# Changes to a minibinder against a Trebonia PAP2 family phosphatase

The target was a phosphatase PAP2 family protein from Trebonia sp.

Target sequence: MSALAEPHVAYPVLALAGVAAARRDGWWRAGAPCLAVAGGAVVRRRLSRLIARERPPAAVWLIEPEGFSLPSKHTTLAVLTAGATVRALGVRGGSLRAATLLAGAGIGASRVYLGVHWPTDVIAGWLFAEGWLRVTHG

Starting binder: PSKKEKYIKILKKMLRIAIQYTNLLDELDDADDDDEKEELFEKIFKVLEEFLELVDEEEELYKEP

This is the structural model for those sequences.
């Protein structure tokens, strides 16, 4: 469904965003989008294991999920990728906010529809990703 | 109130929390003063605490028959 939540699509996109950032702001920016998202993904995984929240009942799953429920992996990655990408392209302010909101809402709604996440998992993923991007300036 | 009505109230609280959190992060980005930053972090932590309470409310609601 969402390309931004899949690593095999997300990281090539982030690498291209890194080239754009390097051309604009200098070579030291080339790896920043990938590093921000990879760091966030690692921290999300650690938090997920510590919280160990059960998913909604298996009877309602439309797909087979892996791992724990909170924070939503796909929502987190979608927001991280969208935010890091558009920021690397020089987008700031309300347009940056809109990009992360749309990515989170779209991917998050799909995960709840598929029955594999609680709504609070989606919100938690979005909150984490937004906080992470702000702290890392990613 | 029905289970659906209770769930809608939880969803409304989630939206409010997300908006409050985002606004506080925007204020934190613009803050230059250490005292102002500390106040904002305290507000952010309180919003996150409220979110954790909402996670518990959601779990309790799903356990209802």
């Amino acid at each position: 469904m969402s390309a931004l939540a899949e690593p095999h699509v997300a990281y090539p996109v982030l690498a291209l965003a890194g080239v754009a950032a390097a051309r604009r702001d200098g070579w030291w920016r080339a790896g920043a989008p990938c590093l921000a998202v990879a760091g966030g993904a690692v921290v999300r995984r650690r938090l997920s294991r510590l919280i160990a929240r059960e998913r909604p009942p298996a009877a309602v799953w439309l797909i087979e999920p892996e791992g724990f429920s909170l924070p939503s992996k796909h929502t987190t990655l979608a927001v991280l990728t969208a935010g890091a990408t558009v920021r690397a392209l020089g987008v700031r302010g309300g347009s940056l906010r809109a990009a992360t909101l749309l990515a989170g809402a779209g991917i998050g709604a799909s995960r709840v529809y598929l029955g594999v996440h609680w709504p609070t998992d989606v919100i938690a993923g979005w909150l984490f990703a937004e906080g992470w991007l702000r702290v890392t300036h990613g | 109130p029905s289970k659906k009505e209770k769930y809608i109230k939880i969803l409304k609280k989630m939206l409010r929390i997300a908006i409050q959190y985002t606004n506080l992060l925007d204020e934190l980005d613009d803050a230059d003063d250490d005292d102002e930053k500390e106040e904002l972090f305290e507000k952010i932590f309180k919003v996150l605490e409220e979110f954790l309470e909402l996670v518990d409310e959601e779990e309790e609601l799903y356990k209802e028959p």

All structures and binding outcomes described here were predicted computationally, and none was measured.

## F51N

Against the target, the F51N candidate was predicted to perform worse than the incumbent, which was the starting binder. F51, on the binder's second helix, had rested against target T120, I123, A124 and L127, and the candidate could not be placed reliably. Putting a small polar amide on this largely hydrophobic patch, with no other change, probably gave up useful nonpolar contact.

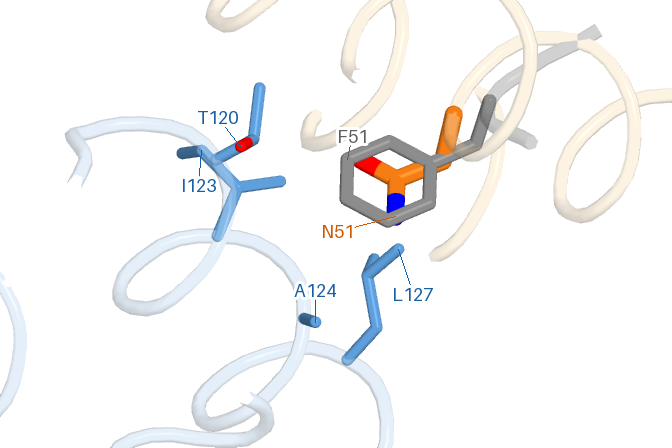
Binder change F51N beside target T120, I123, A124 and L127, with the old side chain in gray, the new one in orange and target residues in blue. Throughout, dashed lines are the polar contacts of just the one model drawn; some don't hold up in repeat predictions, and the text doesn't count them.

## A18M/Y21V/D26E

With A18M/Y21V/D26E on the binder, predicted affinity decreased relative to the incumbent. On the first helix, A18 had contacted target W126, Y21 had lain against target L127 and hydrogen-bonded to its backbone, and D26 had formed salt bridges with target R97 and R134. No dependable complex emerged. Valine lacks tyrosine's reach and hydroxyl, but the longer side chains at 18 and 26 could also have contributed.

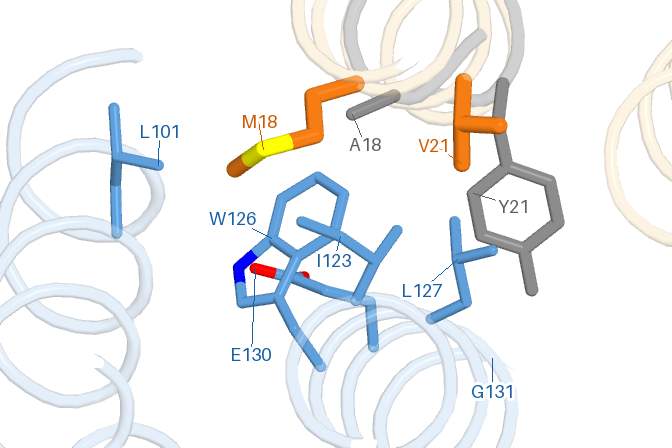
Binder changes Y21V and A18M near target I123, W126, L127 and E130.

## E58R/E59K

The modelled effect of E58R/E59K was to reduce binding greatly relative to the incumbent. E58, on the second helix, had formed a salt bridge with target R53 and hydrogen bonds to the side chain and backbone of target T120, whereas E59 had only grazed R53. The candidate's placement was uncertain. Two new positive charges beside an arginine plausibly turned attraction into repulsion, with more to lose at position 58.

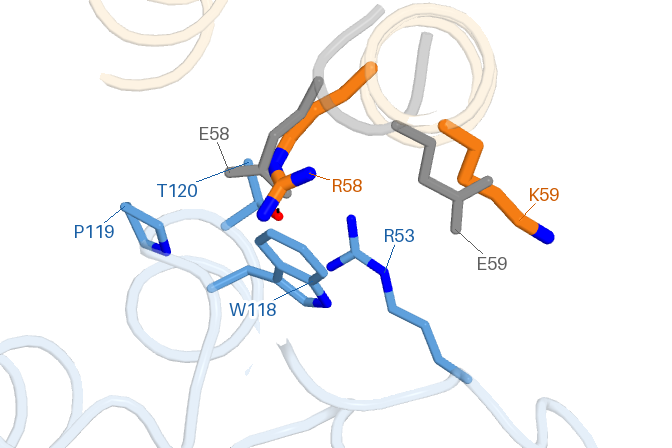
Binder changes E58R and E59K near target R53, W118, P119 and T120.

## A18G/Y21N

The predicted effect of A18G/Y21N was unfavorable for binding compared with the incumbent, and no reliable binding geometry was found. Both changes shrank side chains that had met the target, at W126 and L127 respectively. Glycine also tends to destabilize helices, so either lost contact or a looser first helix could have been responsible.

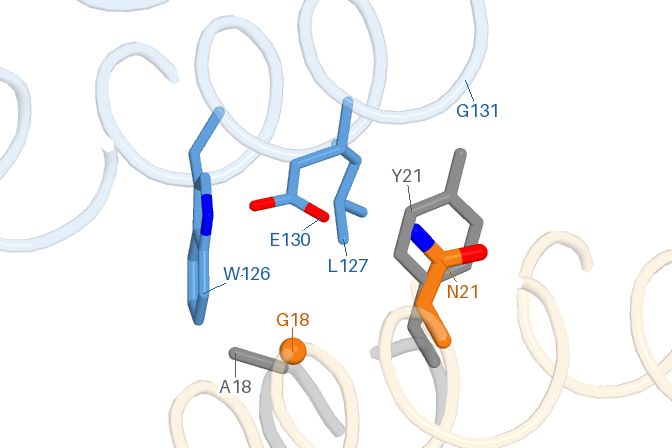
Binder changes Y21N and A18G near target W126, L127, E130 and G131.

## T22P/L54R/Y62L

Relative to the incumbent, T22P/L54R/Y62L was expected to bind worse. Binder T22 had contacted target R97, L54 had brushed target T120, and Y62 had leaned on target W118. The candidate had no trustworthy placement. A proline within the first helix was an obvious suspect, since it interrupts backbone hydrogen bonding, although the added charge and lost aromatic ring were not tested separately.

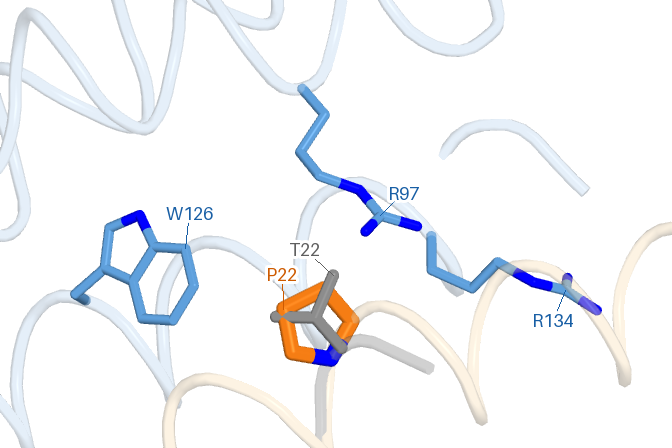
Binder change T22P near target R97, W126 and R134.

## Y62F

Y62F against the incumbent was a tie in predicted binding, and the change was not kept. Near the binder's C-terminus, phenylalanine contacted target W118 just as tyrosine had. The ring therefore seemed sufficient for this contact, with little contribution from the hydroxyl.

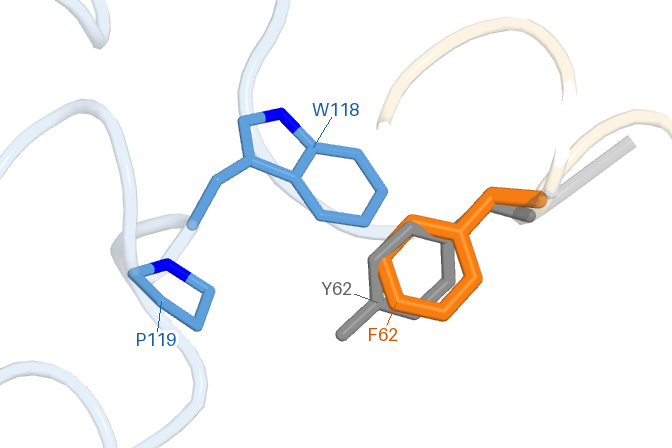
Binder change Y62F beside target W118 and P119.

## M14L/D29E/F51N

The M14L/D29E/F51N candidate was predicted to perform on par with the incumbent, which stayed in place. On the first helix, L14 retained methionine's contacts with target P119, T120 and I123, while E29 kept the salt bridge to target R134 and also lay against that residue. N51 only skimmed the patch that phenylalanine had covered. Elsewhere, binder E59 gained contact with target W118, and binder V55 lost target L70. Since F51N alone had fared worse, one or both companion changes apparently offset its cost.

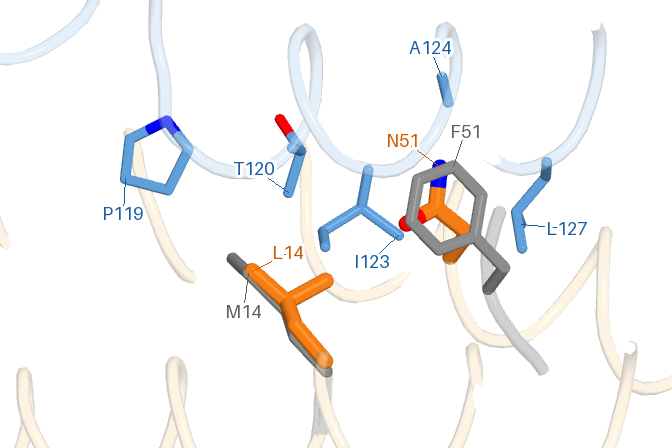
Binder changes M14L and F51N near target P119, T120, I123, A124 and L127.

## V55Y

With V55Y on the binder, computed affinity fell below that of the incumbent. V55, on the second helix, had sat against target L70 and T120, and the tyrosine candidate did not settle into a credible complex. The large ring was probably too bulky for this position.

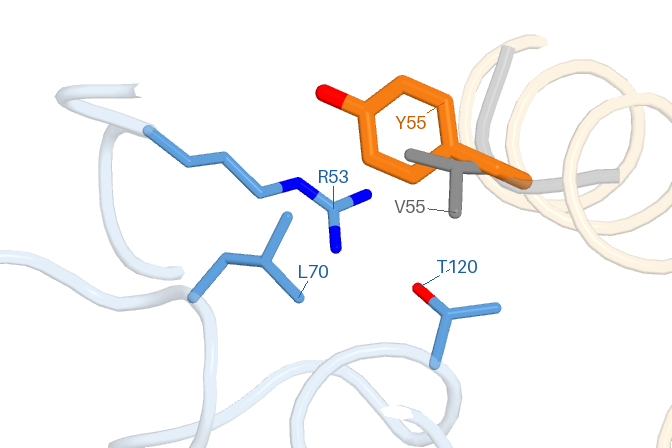
Binder change V55Y near target R53, L70 and T120.

## L25W

What L25W did to predicted binding was to improve it greatly, and this candidate became the incumbent. L25, on the first helix, had contacted target E130 and R134, with a backbone hydrogen bond to the latter. W25 instead lay across target G131, R134 and V135, while binder Y21 took up contact with E130. Glycine leaves room on a helix surface, and the broad indole plausibly filled that space while meeting the neighboring arginine and valine.

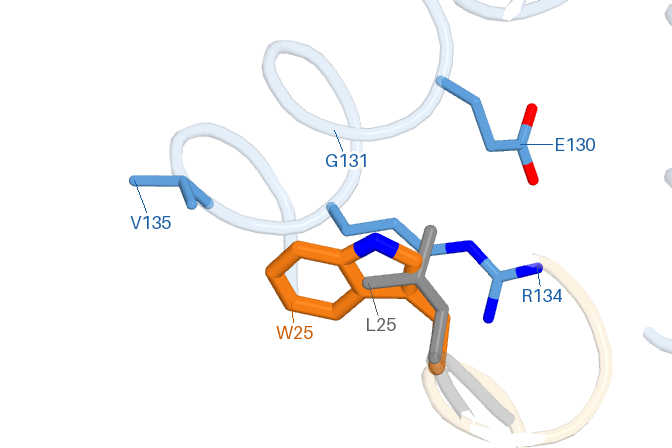
Binder change L25W beside target E130, G131, R134 and V135.

## Y21N/E58R

Y21N/E58R was computed to be strongly unfavorable for binding relative to the new incumbent. Binder Y21 had contacted target L127 and E130 and hydrogen-bonded to the backbones of L127 and G131, while binder E58 had engaged target R53 and T120. Even with W25 present, the complex could not be modelled with confidence. Disturbing an anchor on each helix likely explained this, though their shares could not be separated.

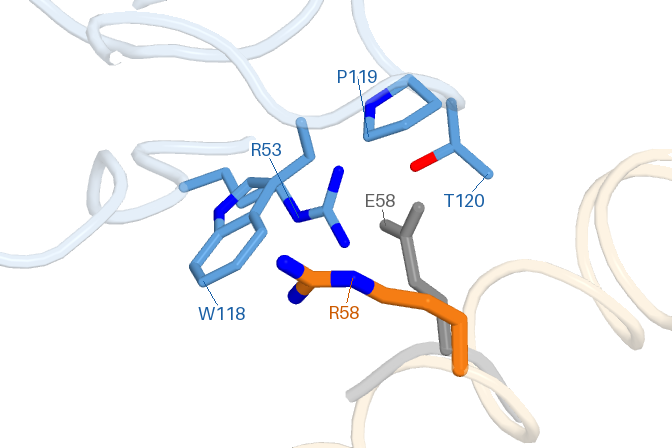
Binder change E58R, with the candidate laid onto the earlier design's pose, near target R53, W118, P119 and T120.

## M14L/F51N/V55A

Relative to the incumbent, M14L/F51N/V55A was predicted to bind better, and all three changes were carried forward. L14 again contacted target P119, T120 and I123, while N51 kept A124 and L127 from phenylalanine's patch. A55 gave up target L70, retained T120 and made a backbone hydrogen bond to target R53. Binder L48, L52 and E58 gained contacts with target L127, L70 and W118 respectively, although Y21 lost its hydrogen bond to target G131.

Smaller residues at 51 and 55 may have let the second helix settle differently, bringing neighboring leucines onto the target. The gain belonged to the combination, as F51N had been detrimental alone.

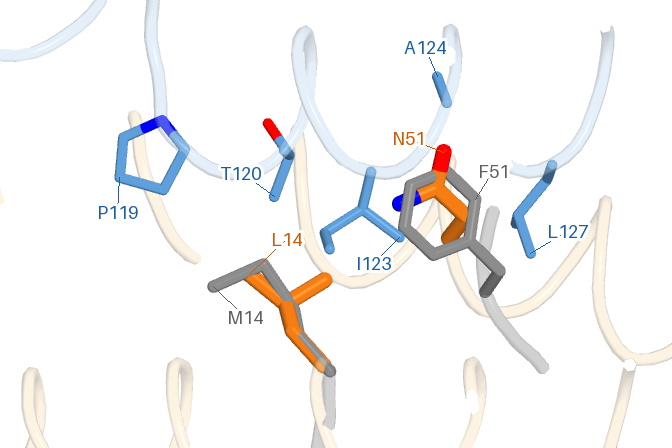
Binder changes F51N and M14L near target P119, T120, I123, A124 and L127.

## D26S/E58I

Between D26S/E58I and the incumbent, the predicted binding advantage went to the incumbent by a wide margin. S26 lost aspartate's salt bridges to target R97 and R134 and only glanced off R134. I58 contacted target P119 but lacked glutamate's salt bridge to R53, hydrogen bonds to T120 and contact with W118. Binder N51 also shifted from target A124 to I123. The new nonpolar contact apparently could not replace the polar interactions lost on both helices.

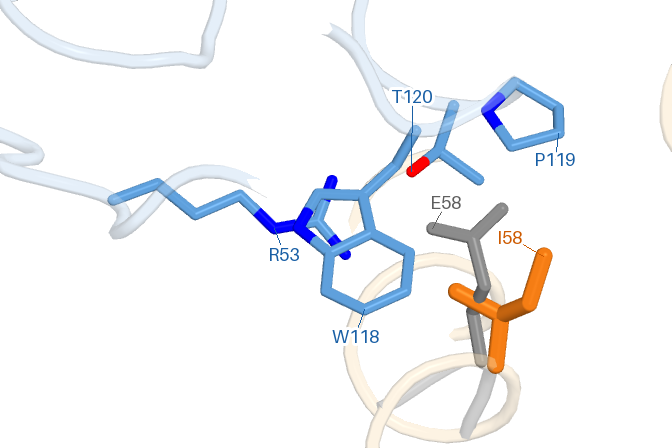
Binder change E58I near target R53, W118, P119 and T120.

## W25S

In the prediction, the W25S candidate performed worse against the target than the incumbent. Serine hydrogen-bonded to target R97 and R134 but gave up tryptophan's coverage of G131, R134 and V135. Binder Y21, L28 and D29 gained contacts with target W126, R134 and R97 respectively. However, Y21 lost its hydrogen bond to target L127, D26 its salt bridge to R134, and L48 its contact with L127. This single change suggested that broad surface coverage at position 25 was worth more than added hydrogen bonds.

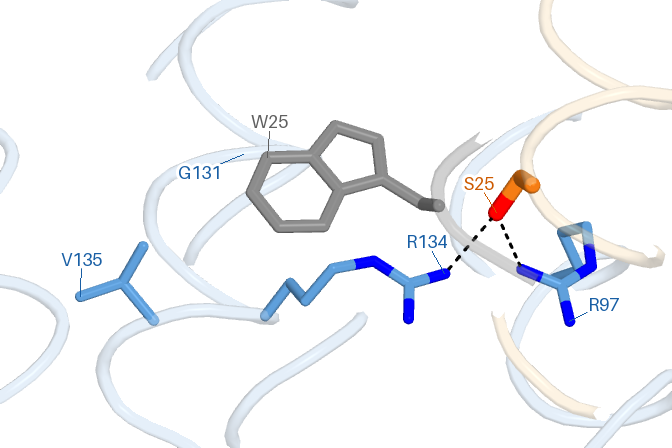
Binder change W25S near target R97, G131, R134 and V135.

## W25F/A55V/Y62F

With W25F/A55V/Y62F on the binder, predicted affinity dropped far below the incumbent's. F25 still met target G131 and R134 but no longer reached V135. V55 contacted target R53 and T120 without alanine's backbone hydrogen bond, while F62 preserved contacts with target P57 and W118. Binder N23 gained a hydrogen bond to target R97, N51 moved from A124 to I123, and L52 lost L70. Y62F had been neutral earlier, which pointed toward the smaller ring at 25, the restored bulk at 55, or both.

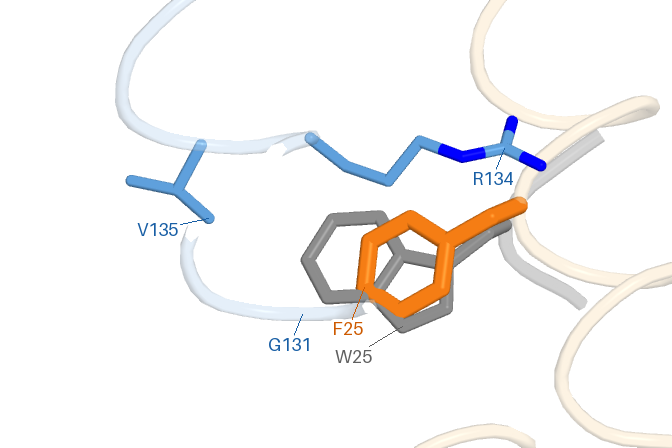
Binder change W25F beside target G131, R134 and V135.

## A18E/E58K

The computed effect of A18E/E58K was to weaken binding sharply relative to the incumbent, and no convincing arrangement was obtained. The first change put a charge where alanine had met target W126. The second replaced the acidic partner of target R53 and T120 with a base. Either could have been costly, and the result agreed with the other candidates that lacked E58.

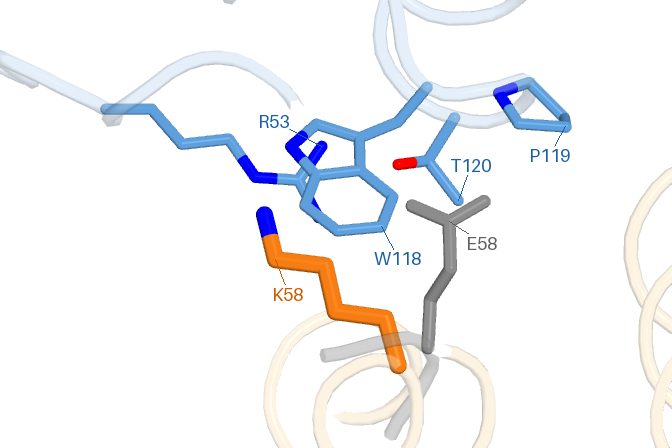
Binder change E58K, with the candidate laid onto the earlier design's pose, near target R53, W118, P119 and T120.

## A18V/D56K

The modelled effect of A18V/D56K was favorable for binding, and this candidate replaced the incumbent. V18 kept alanine's contact with target W126 and added I123, while binder Y21 also gained contact with W126. Position 56, on the second helix, made no persistent target contact as either aspartate or lysine. A fuller hydrophobic fit at 18 was the more direct explanation, but an indirect effect of the charge reversal could not be excluded.

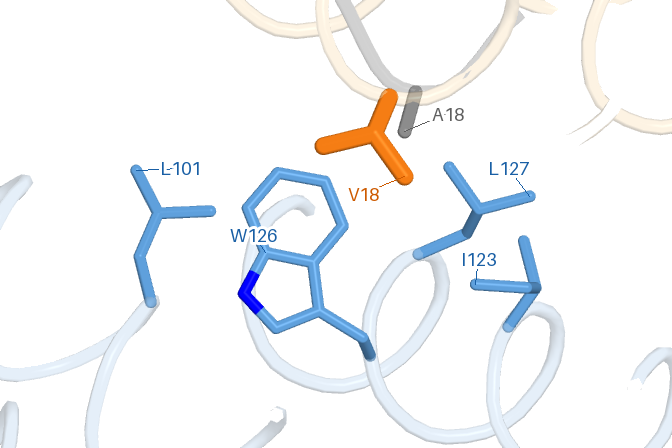
Binder change A18V near target L101, I123, W126 and L127.

## The resulting design and the target's preferences

The best design carried M14L/A18V/L25W/F51N/V55A/D56K. It was predicted to bind far better than the starting binder, with a confidently modelled interface.

Final binder: PSKKEKYIKILKKLLRIVIQYTNLWDELDDADDDDEKEELFEKIFKVLEENLELAKEEEELYKEP

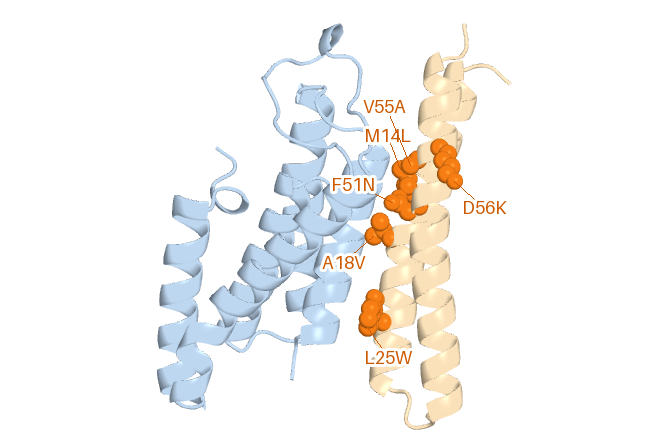
The whole final complex, with the target in pale blue, the binder in pale orange and side chains that differ from the start as orange spheres.

The predictions favored nonpolar coverage of the target helix from P119 to V135, with acidic residues facing the arginines at either end of the site. The clearest single preference was for tryptophan at binder position 25, over target G131, R134 and V135. Along the same binder helix, the favored design placed Y21 against target W126, L127 and E130, compact hydrophobic residues at 14 and 18 against I123 and its neighbors, and D26 and D29 opposite R134. Binder Y7, L11 and I17 added contacts but were never varied.

On the second helix, the predictions favored E58 facing target R53 and T120, a small residue at 55, and tyrosine or phenylalanine at 62 against target W118. N51 was tolerated only in combinations that included L14, and did best alongside A55, where binder L48 and L52 reached the target.

The single changes to avoid were a small polar residue at 25, a bulky ring at 55 and F51N on its own. Every candidate that replaced E58, shortened Y21, placed glycine, methionine or glutamate at 18, or put proline at 22 was also predicted to bind worse, although those changes were only tested in combination.